Nanobody variants against Halothiobacillus YceD

The surface this nanobody covers on YceD, the large ribosomal RNA subunit accumulation protein of Halothiobacillus sp., centres on a helix that mixes acidic and hydrophobic side chains. Nearby strands add polar groups, while loops and a helical stretch near the C-terminus add greasy ones. All structures and outcomes here are computed, and none comes from an experiment.

Target sequence: MSDCLDPSRLASQQAVLEGQLALSMLPRVQAVSPEATDPVSYSLRFWRAPDGCIQVKVRVAARLVLRCERCLSMMDWPLESESTLAVVFSDEQAKHVAEDLEPMQVDNEGRLSLVAMVEDEILMALPLAPVHSAACGQVVWEHHEEMVATETAKEHPFAVLAALKKLN

Starting nanobody (VHH): QVQLQESGGGLVQPGGSLRLSCIASGRTFRIANMGWFRQVPGKERTFVSGINWRSGSPYYVNSVKGRFTISRDRAKNTVYLQMNSLKPEDTAVYYCAALTTDYVPHYWGQGTQVTVSS

A model of the two together, with the target as the first chain:
Amino acid sequence: MSDCLDPSRLASQQAVLEGQLALSMLPRVQAVSPEATDPVSYSLRFWRAPDGCIQVKVRVAARLVLRCERCLSMMDWPLESESTLAVVFSDEQAKHVAEDLEPMQVDNEGRLSLVAMVEDEILMALPLAPVHSAACGQVVWEHHEEMVATETAKEHPFAVLAALKKLN
Amino acid sequence: QVQLQESGGGLVQPGGSLRLSCIASGRTFRIANMGWFRQVPGKERTFVSGINWRSGSPYYVNSVKGRFTISRDRAKNTVYLQMNSLKPEDTAVYYCAALTTDYVPHYWGQGTQVTVSS
């Protein structure tokens, strides 16, 4: 499996890697959007900057299914995102990465994971509280049966809720 | 590992303001979200406000919307919570939390007390 990438070699080649990944290969994304079915498209472009830093432009395109936090209906969530990452080999090197770049640290063998980069980019691009792009209202309950408002809880980030669950 | 350091809590009269800060430091990480939670003694921690780190898009629970403003400074790895028009029911220990791209790890601070009383 070509999940492990050698960033030094790819940068020297000015490589462009493109493809698709099935959601079964993206467990963190599938956990966020279990109803999504479409594969994720990606593009990675490697180069070496003038200062010698290896950089990677990561582009992803996905079609997720998220729950609208306003009306509670499931909705399609088309997502396109890109970042330019600075490949770093240590925590110390990461501290010196330029503001417009994000660090991506290699593993113990100097390699990068394709799956991790694609998942990271999707997760970084998720909205804090997904809602329909057009105004949507949950139908207010009609009189008689239920006095509880249909949506009284406010939206909060799915990722933050997961973090809450993991906190001591 | 990531370390979070909160500051800015205190005692304030109803209608007053406070600004909380939280600085993230430590190992290489990409922050996906940072947020604030609060806890009243004897109750569970509850979410107050969060911010998507890259986009800066904020989210607030209804009880603080219009009174609290979350913001972040990516260069300083710092999130802020400006709390205006404070009410006694805002009294709690406020905790900063951060989520990184390693979806499983959790980080949060030791908390800072906010007390709103006459």
């Amino acid at each position: 499996m070509s999940d492990c990438l050698d960033p030094s070699r790819l940068a020297s080649q000015q490589a462009v890697l493109e493809g698709q990944l099935a959601l079964s290969m993206l467990p963190r994304v599938q956990a966020v959007s279990p109803e999504a079915t479409d594969p994720v498209s990606y593009s990675l472009r490697f180069w070496r900057a003038p200062d010698g830093c290896i950089q990677v432009k990561v582009r992803v395109a996905a079609r997720l299914v998220l729950r609208c936090e306003r009306c509670l209906s499931m909705m399609d969530w088309p997502l396109e995102s890109e970042s330019t990452l600075a490949v770093v080999f240590s925590d110390e090197q990461a501290k010196h990465v330029a503001e417009d770049l994000e660090p991506m640290q290699v593993d113990n063998e100097g390699r990068l994971s394709l799956v991790a980069m694609v998942e990271d980019e999707i997760l970084m691009a998720l909205p804090l509280a997904p809602v329909h792009s057009a105004a949507c209202g949950q139908v207010v309950w009609e009189h008689h049966e239920e006095m509880v408002a249909t949506e009284t809880a406010k939206e909060h980030p799915f990722a933050v809720l997961a973090a809450l669950k993991k906190l001591n | 590992q990531v370390q979070l350091q909160e500051s800015g809590g205190g005692l304030v009269q109803p209608g007053g303001s406070l600004r909380l800060s939280c600085i993230a430091s430590g190992r290489t990480f990409r922050i996906a979200n940072m947020g604030w939670f609060r806890q009243v003694p004897g109750k569970e921690r509850t979410f107050v406000s969060g911010i998507n780190w890259r986009s800066g898009s904020p989210y607030y629970v209804n009880s603080v919307k219009g009174r609290f403003t979350i913001s972040r400074d990516r260069a300083k790895n710092t999130v802020y919570l400006q709390m205006n028009s404070l009410k006694p029911e805002d009294t709690a220990v406020y905790y900063c939390a951060a989520l990184t791209t390693d979806y499983v790890p959790h980080y949060w601070g030791q908390g800072t007390q906010v007390t709103v009383s006459s």

Numbering runs sequentially along each chain, with no antibody scheme. At the start, the binder's CDR1 and CDR2 offer arginines to target Asp91, Glu102 and Glu121, its CDR3 reaches target Asp120 and Met124, and its framework Phe47 rests against target His156 and Pro157. Each design changes the current lead, initially this starting sequence, and is compared with it. Only improvements carry forward.

1. Variant A32V+L99R is predicted to behave as a binder equivalent to the current lead. In a different pose, binder Val32 lies against target Leu123 and Met124, where alanine only grazed the methionine. Binder Leu99 had leaned on target Val160, whereas arginine just brushes target Leu128. A gain and a loss may cancel.

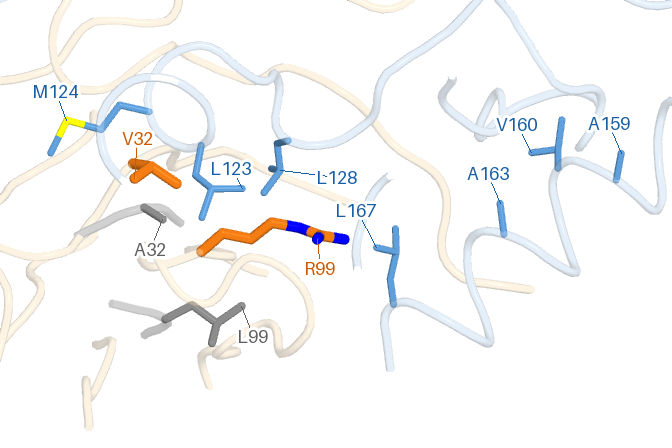
A32V and L99R near target Leu123, Met124, Leu128 and Val160, with old side chains gray, new ones orange and target residues blue. Throughout, dashed lines are the polar contacts of just the one model drawn; a bond that most other predictions lack is treated as absent in the text.

2. With T101Y, the binder is expected to hold the target less firmly. Its Thr101, in CDR3, sits against target Asp120 and Met124 and makes a backbone hydrogen bond to target Arg28. The tyrosine design cannot be placed reliably, possibly because the ring is too bulky here.

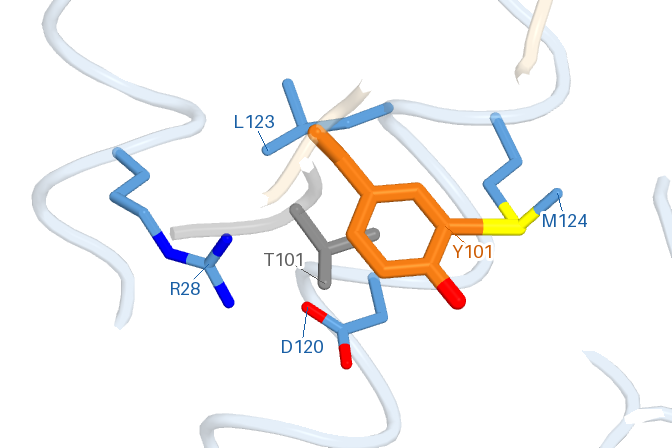
T101Y beside target Arg28, Asp120, Leu123 and Met124.

3. H106L is predicted to strengthen binding, and this design becomes the current lead. Binder His106, in CDR3, has no steady partner, but leucine reaches target Phe158. The pose shifts, bringing binder Asn33 against that ring too. A nonpolar side chain plausibly covers the phenylalanine better than histidine can.

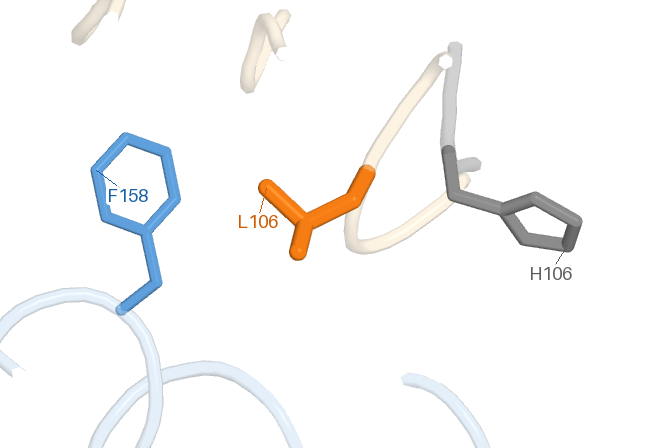
H106L and target Phe158, with the old binder laid onto the new pose.

4. I31Y+R54Y yields a far looser binder in the model. In the current lead, CDR1 Ile31 grazes target Met124, while CDR2 Arg54 hydrogen-bonds to target Ser81 and forms a salt bridge with target Glu121. No dependable pose emerges afterwards. Losing the charge is a likely cause, though either change could contribute.

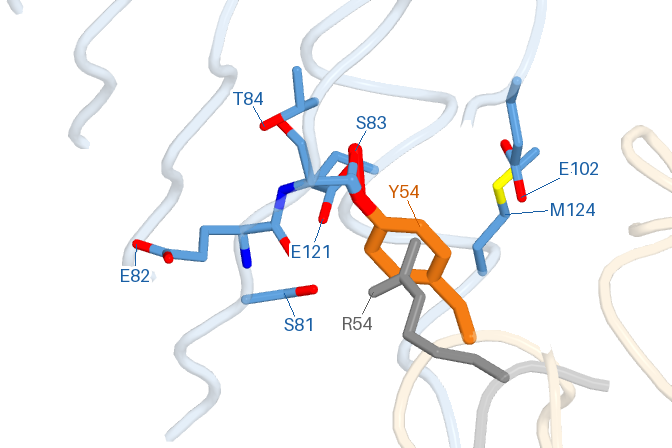
R54Y among target Ser81, Glu102, Glu121 and Met124.

5. Variant N52S is modelled as a severely compromised binder. Its parent's Asn52, in CDR2, rests on target Leu128, and with serine the complex has no trustworthy arrangement. The shorter side chain may fail to reach, but that contact hardly explains so large a drop.

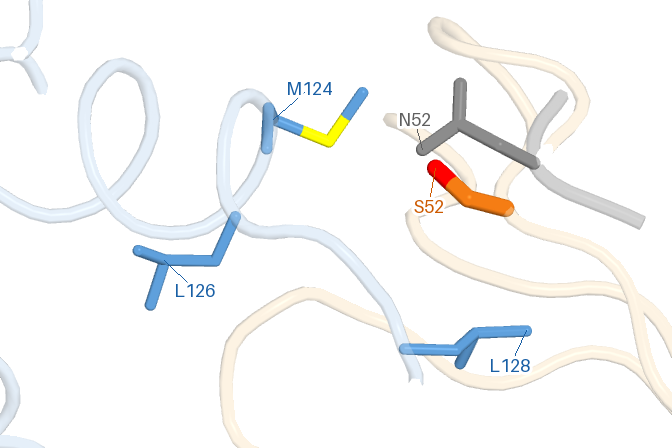
N52S near target Met124, Leu126 and Leu128.

6. With R27H+R54M, the predicted hold on the target is far less firm. Binder Arg27, in CDR1, only skims target Asp91 in the current lead, whereas binder Arg54 engages target Ser81 and Glu121. The new pose is uncertain. Methionine keeps much of arginine's length without its charge, which again points tentatively to the salt bridge.

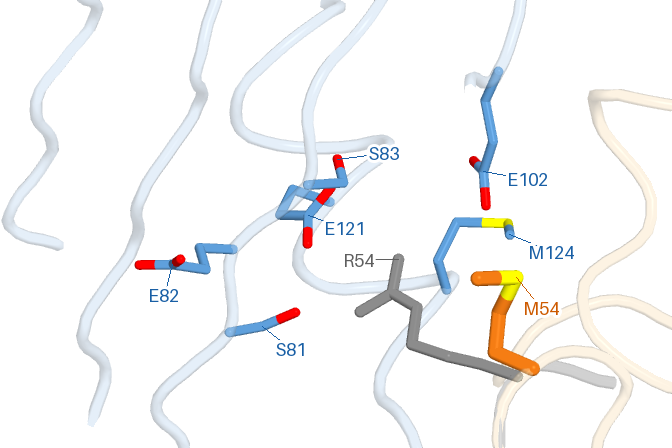
R54M laid onto the earlier pose, near target Ser81, Glu102 and Glu121.

7. Y59W+L106F is predicted to weaken binding. Binder position 59, in CDR2, leaves target Ala129 and Pro157 for Phe158, while binder position 106 leaves that ring for target Leu128. In the shifted pose, binder Thr101 regains its backbone bond to target Arg28, but binder Thr28 loses target Ala94 and Pro103, and binder Asn33 loses target Phe158. The larger rings may pull CDR1 out of place.

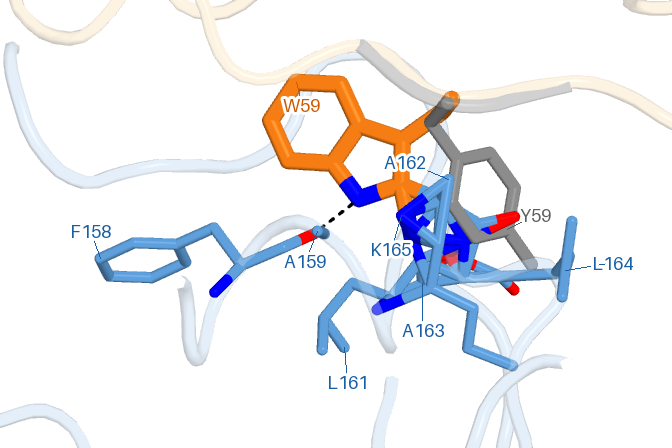
Y59W near target Phe158 and Leu161, with the old binder laid onto the new pose.

8. A32Y+N33D is expected to yield a much looser binder. In the current lead's CDR1, Ala32 touches target Met124, and Asn33 lies against target Leu128 and Phe158. The variant has no reliable placement. Crowding by tyrosine or a negative charge beside hydrophobic residues could each be responsible.

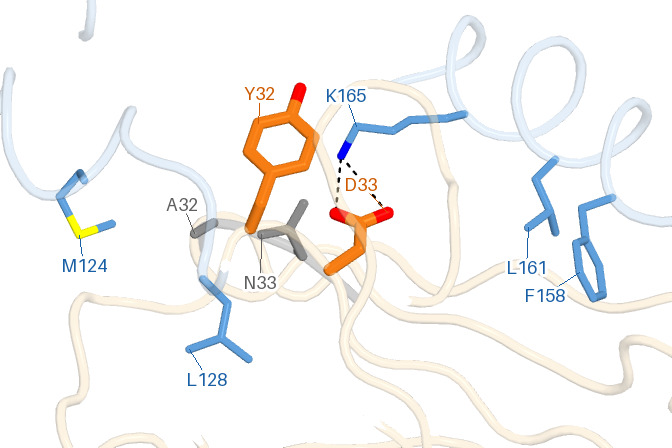
A32Y and N33D beside target Met124, Leu128 and Phe158.

9. Variant I51L+T101I behaves as an improved binder in the prediction and becomes the current lead. Binder position 51, in CDR2, grazes target Leu128 either way. Binder Ile101 keeps target Asp120 and Met124, adding Leu123 and a backbone hydrogen bond to Arg28. As the pose shifts, binder Phe29 takes over target Ala94 and Pro103 from binder Thr28, which also loses its bond to target Asp91, and binder Arg30 approaches the like-charged target Arg28. Extra hydrophobic contact at 101 is the likelier benefit, though it is not isolated.

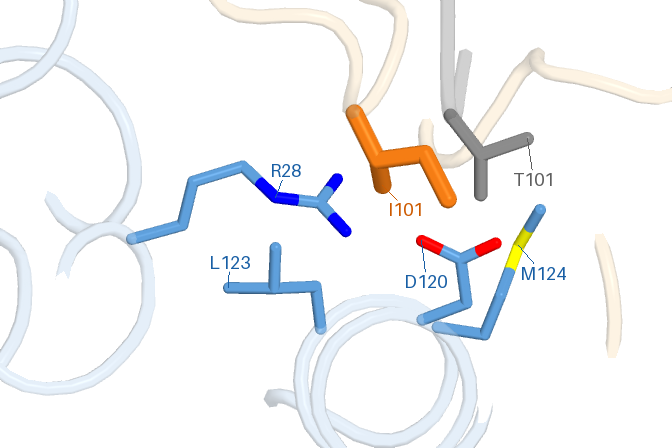
T101I against target Arg28, Asp120, Leu123 and Met124.

10. With I101F, the binder is computed to hold the target far less firmly. Its Phe101 retains the backbone bond to target Arg28 and contact with target Leu123 and Met124, but loses Asp120. That modest difference explains little, although the earlier tyrosine result also suggests that rings fit badly here.

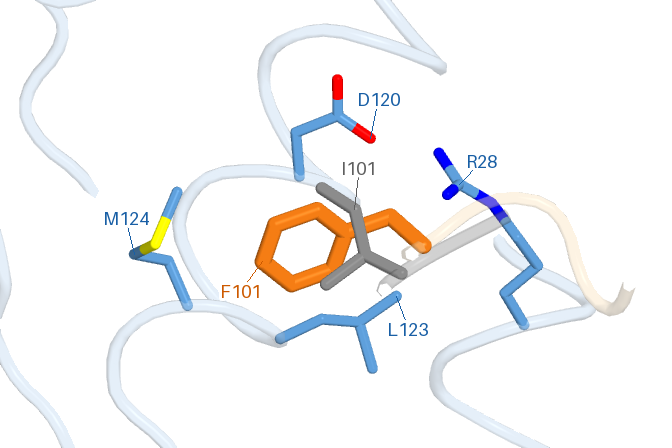
I101F beside target Arg28, Asp120, Leu123 and Met124.

11. I31T+Y59H is predicted to weaken binding greatly. Binder Ile31 makes only glancing contact with target Met124, while binder Tyr59 covers target Ala129 and Pro157. With smaller, more polar replacements, no convincing pose appears. Lost packing or an altered CDR1 shape might account for it.

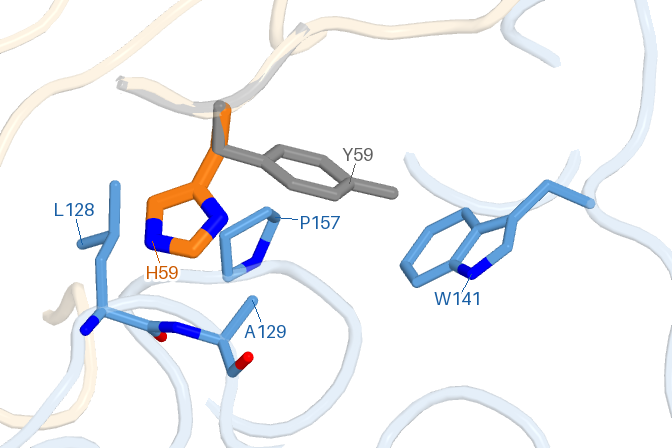
Y59H laid onto the earlier pose, near target Leu128, Ala129 and Pro157.

12. R54Y, applied alone, yields a far looser modelled binder. In the current lead, Arg54 forms salt bridges with target Glu102 and Glu121 and lies along target Met124. Tyrosine leaves the pose unresolved. This time the loss belongs to position 54, supporting the idea that this acidic patch needs a positive partner.

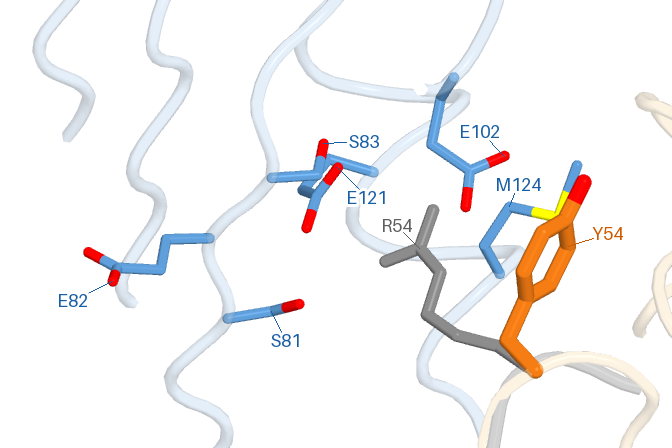
R54Y laid onto the earlier pose, near target Glu102, Glu121 and Met124.

13. Variant L99A+I101V is predicted to behave much like the current lead, which stays. Binder Val101 keeps isoleucine's contacts. Also in CDR3, binder Ala99 retains target Leu161 but gives up Phe158, and binder Tyr103 stops leaning on target Arg28. The smaller aliphatic pair seems adequate.

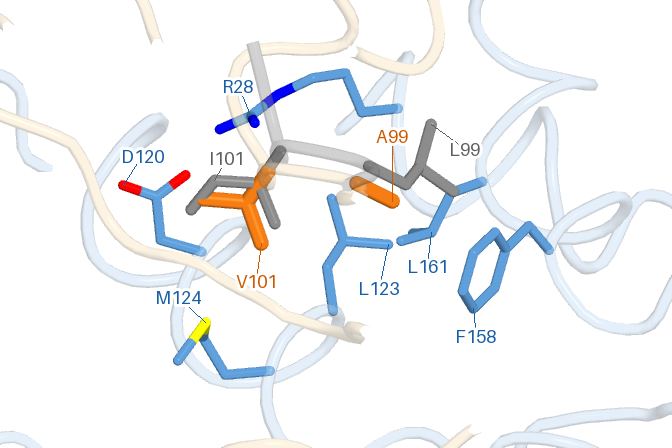
L99A and I101V near target Leu123, Met124, Phe158 and Leu161.

14. With Y103R+P105S, the binder is expected to hold the target about as firmly, so neither CDR3 change is kept. Binder Tyr103 touches target Arg28, Leu164 and Leu167, with hydrogen bonds to target Arg28 and Asn168, while binder Pro105 skims target Lys165. Neither replacement finds a steady partner, and binder Phe47 loses target Phe158. Binder Val104 settles against target Leu164 and Lys165, perhaps compensating.

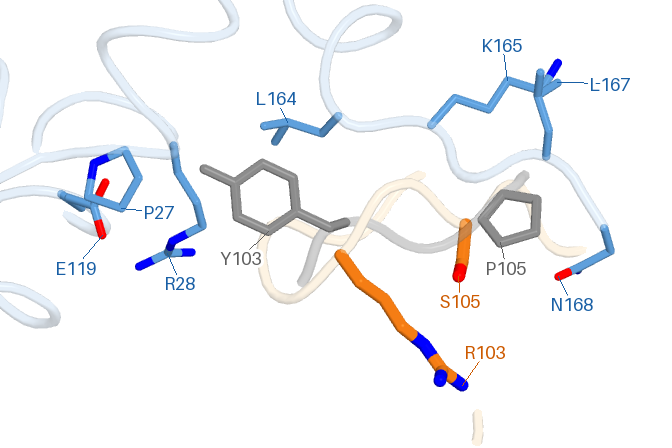
Y103R and P105S near target Arg28, Leu164, Lys165 and Leu167.

15. F29Y+Y103L is predicted to strengthen binding greatly, making this design the current lead. In CDR1, binder Tyr29 keeps the ring contact with target Ala94 and Pro103 and adds hydrogen bonds to target Asp91 and Gln105, as its hydroxyl allows. Binder Leu103 trades tyrosine's wider network for packing against target Arg28 and Val32. The pose shifts, bringing binder Phe37 and Ala97 onto target Phe158. Either change, or both, could drive the gain.

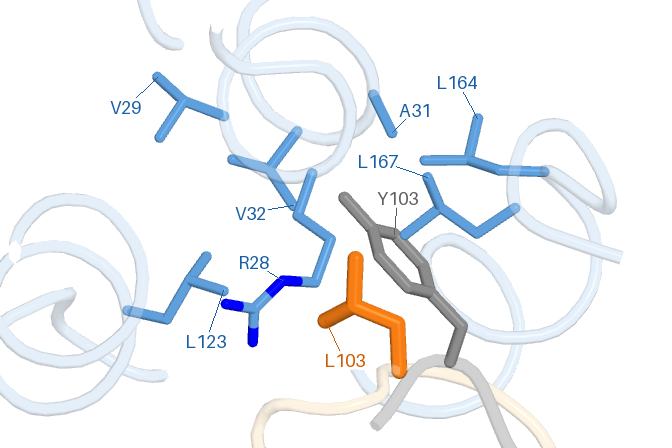
Y103L among target Arg28, Val32, Leu164 and Leu167.

16. R54G+I101V is computed to yield a much looser binder. Binder Gly54 loses arginine's contacts with target Glu102, Glu121 and Met124. Binder Val101 preserves isoleucine's, and a shift brings binder Leu103 onto target Leu123. Since valine is tolerated in design 13, removing arginine is the probable cause.

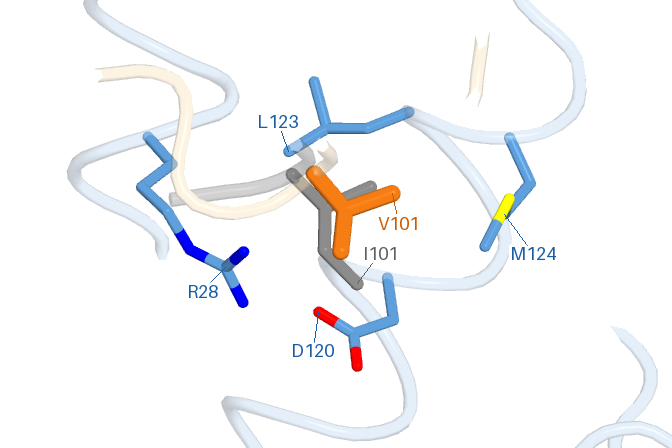
I101V beside target Arg28, Asp120, Leu123 and Met124.

17. Variant I31P+L103A behaves as a badly compromised binder in the model, with no credible pose. Beforehand, binder Ile31 brushes target Met124 and binder Leu103 rests on target Arg28 and Val32. Proline may distort CDR1, and alanine may leave a gap, but these effects cannot be separated.

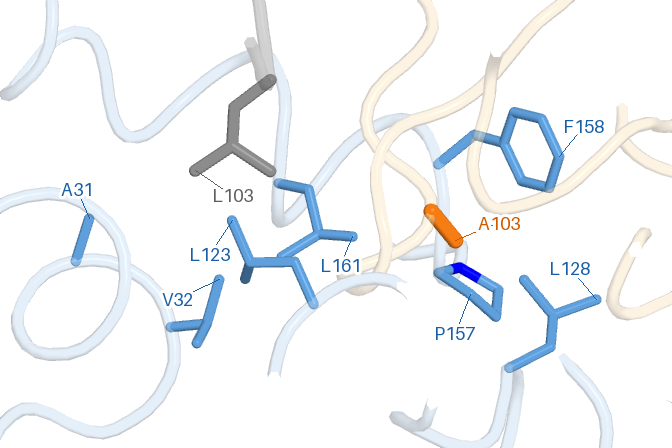
L103A laid onto the earlier pose, near target Ala31, Val32 and Leu123.

18. With N52Y+V104A, the binder is predicted to hold the target less firmly. Its Asn52 hydrogen-bonds to the backbone of target Met124 and Leu126, whereas tyrosine lies against target Ala125, Leu126 and Pro127. Binder position 104 loses a faint contact with target Leu161. In the shifted pose, binder Ala32 gains target Met124, and binder Asn33 swaps target Phe158 for Leu126 and Pro127. Binder Arg27 no longer packs against target Asp91, and binder Tyr29 loses its bond to target Gln105. The new contacts apparently do not repay those lost.

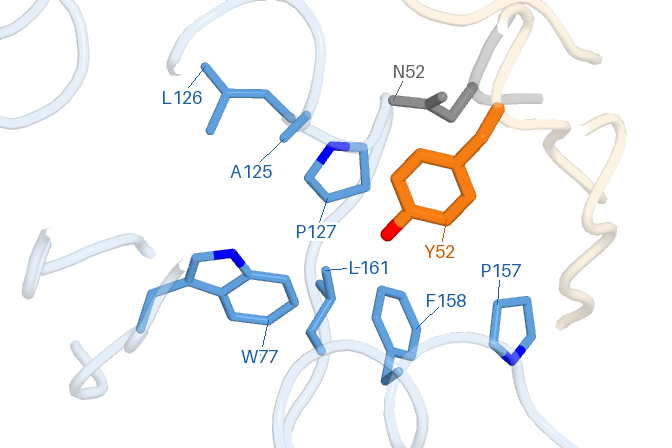
N52Y near target Ala125, Leu126 and Pro127.

The best overall is design 15, which carries F29Y+I51L+T101I+Y103L+H106L. It has a confidently modelled interface and is predicted to bind far better than the start.

Final sequence: QVQLQESGGGLVQPGGSLRLSCIASGRTYRIANMGWFRQVPGKERTFVSGLNWRSGSPYYVNSVKGRFTISRDRAKNTVYLQMNSLKPEDTAVYYCAALTIDLVPLYWGQGTQVTVSS

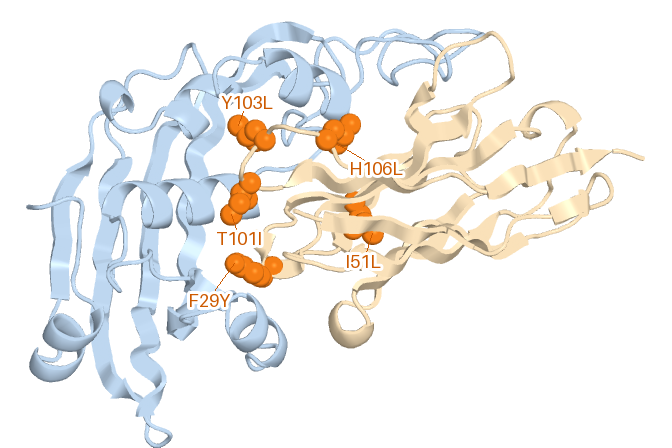
The whole final complex, with the target pale blue, the binder pale orange and side chains that differ from the start as orange spheres.

For this target, the predictions favor arginine at binder position 54, facing target Glu102 and Glu121, and asparagine at binder position 52, within reach of the target backbone. They favor leucine at binder position 106 against target Phe158, a ring also surrounded by binder Asn33, Phe37, Phe47, Ala97 and Leu99. Binder position 101 does best with a compact, branched hydrophobe, isoleucine or probably valine, beside target Leu123 and Met124. Binder Tyr29 and Leu103 are favored as a pair, one combining a ring with hydrogen bonding and the other offering aliphatic packing.

On the binder, the predictions argue against removing the charge at 54, shortening 52 to serine or putting an aromatic ring at 101. Replacing Ile31 or Tyr59, or introducing Tyr32 with Asp33, also looks risky, though that evidence comes only from combined changes. Position 99 appears more forgiving.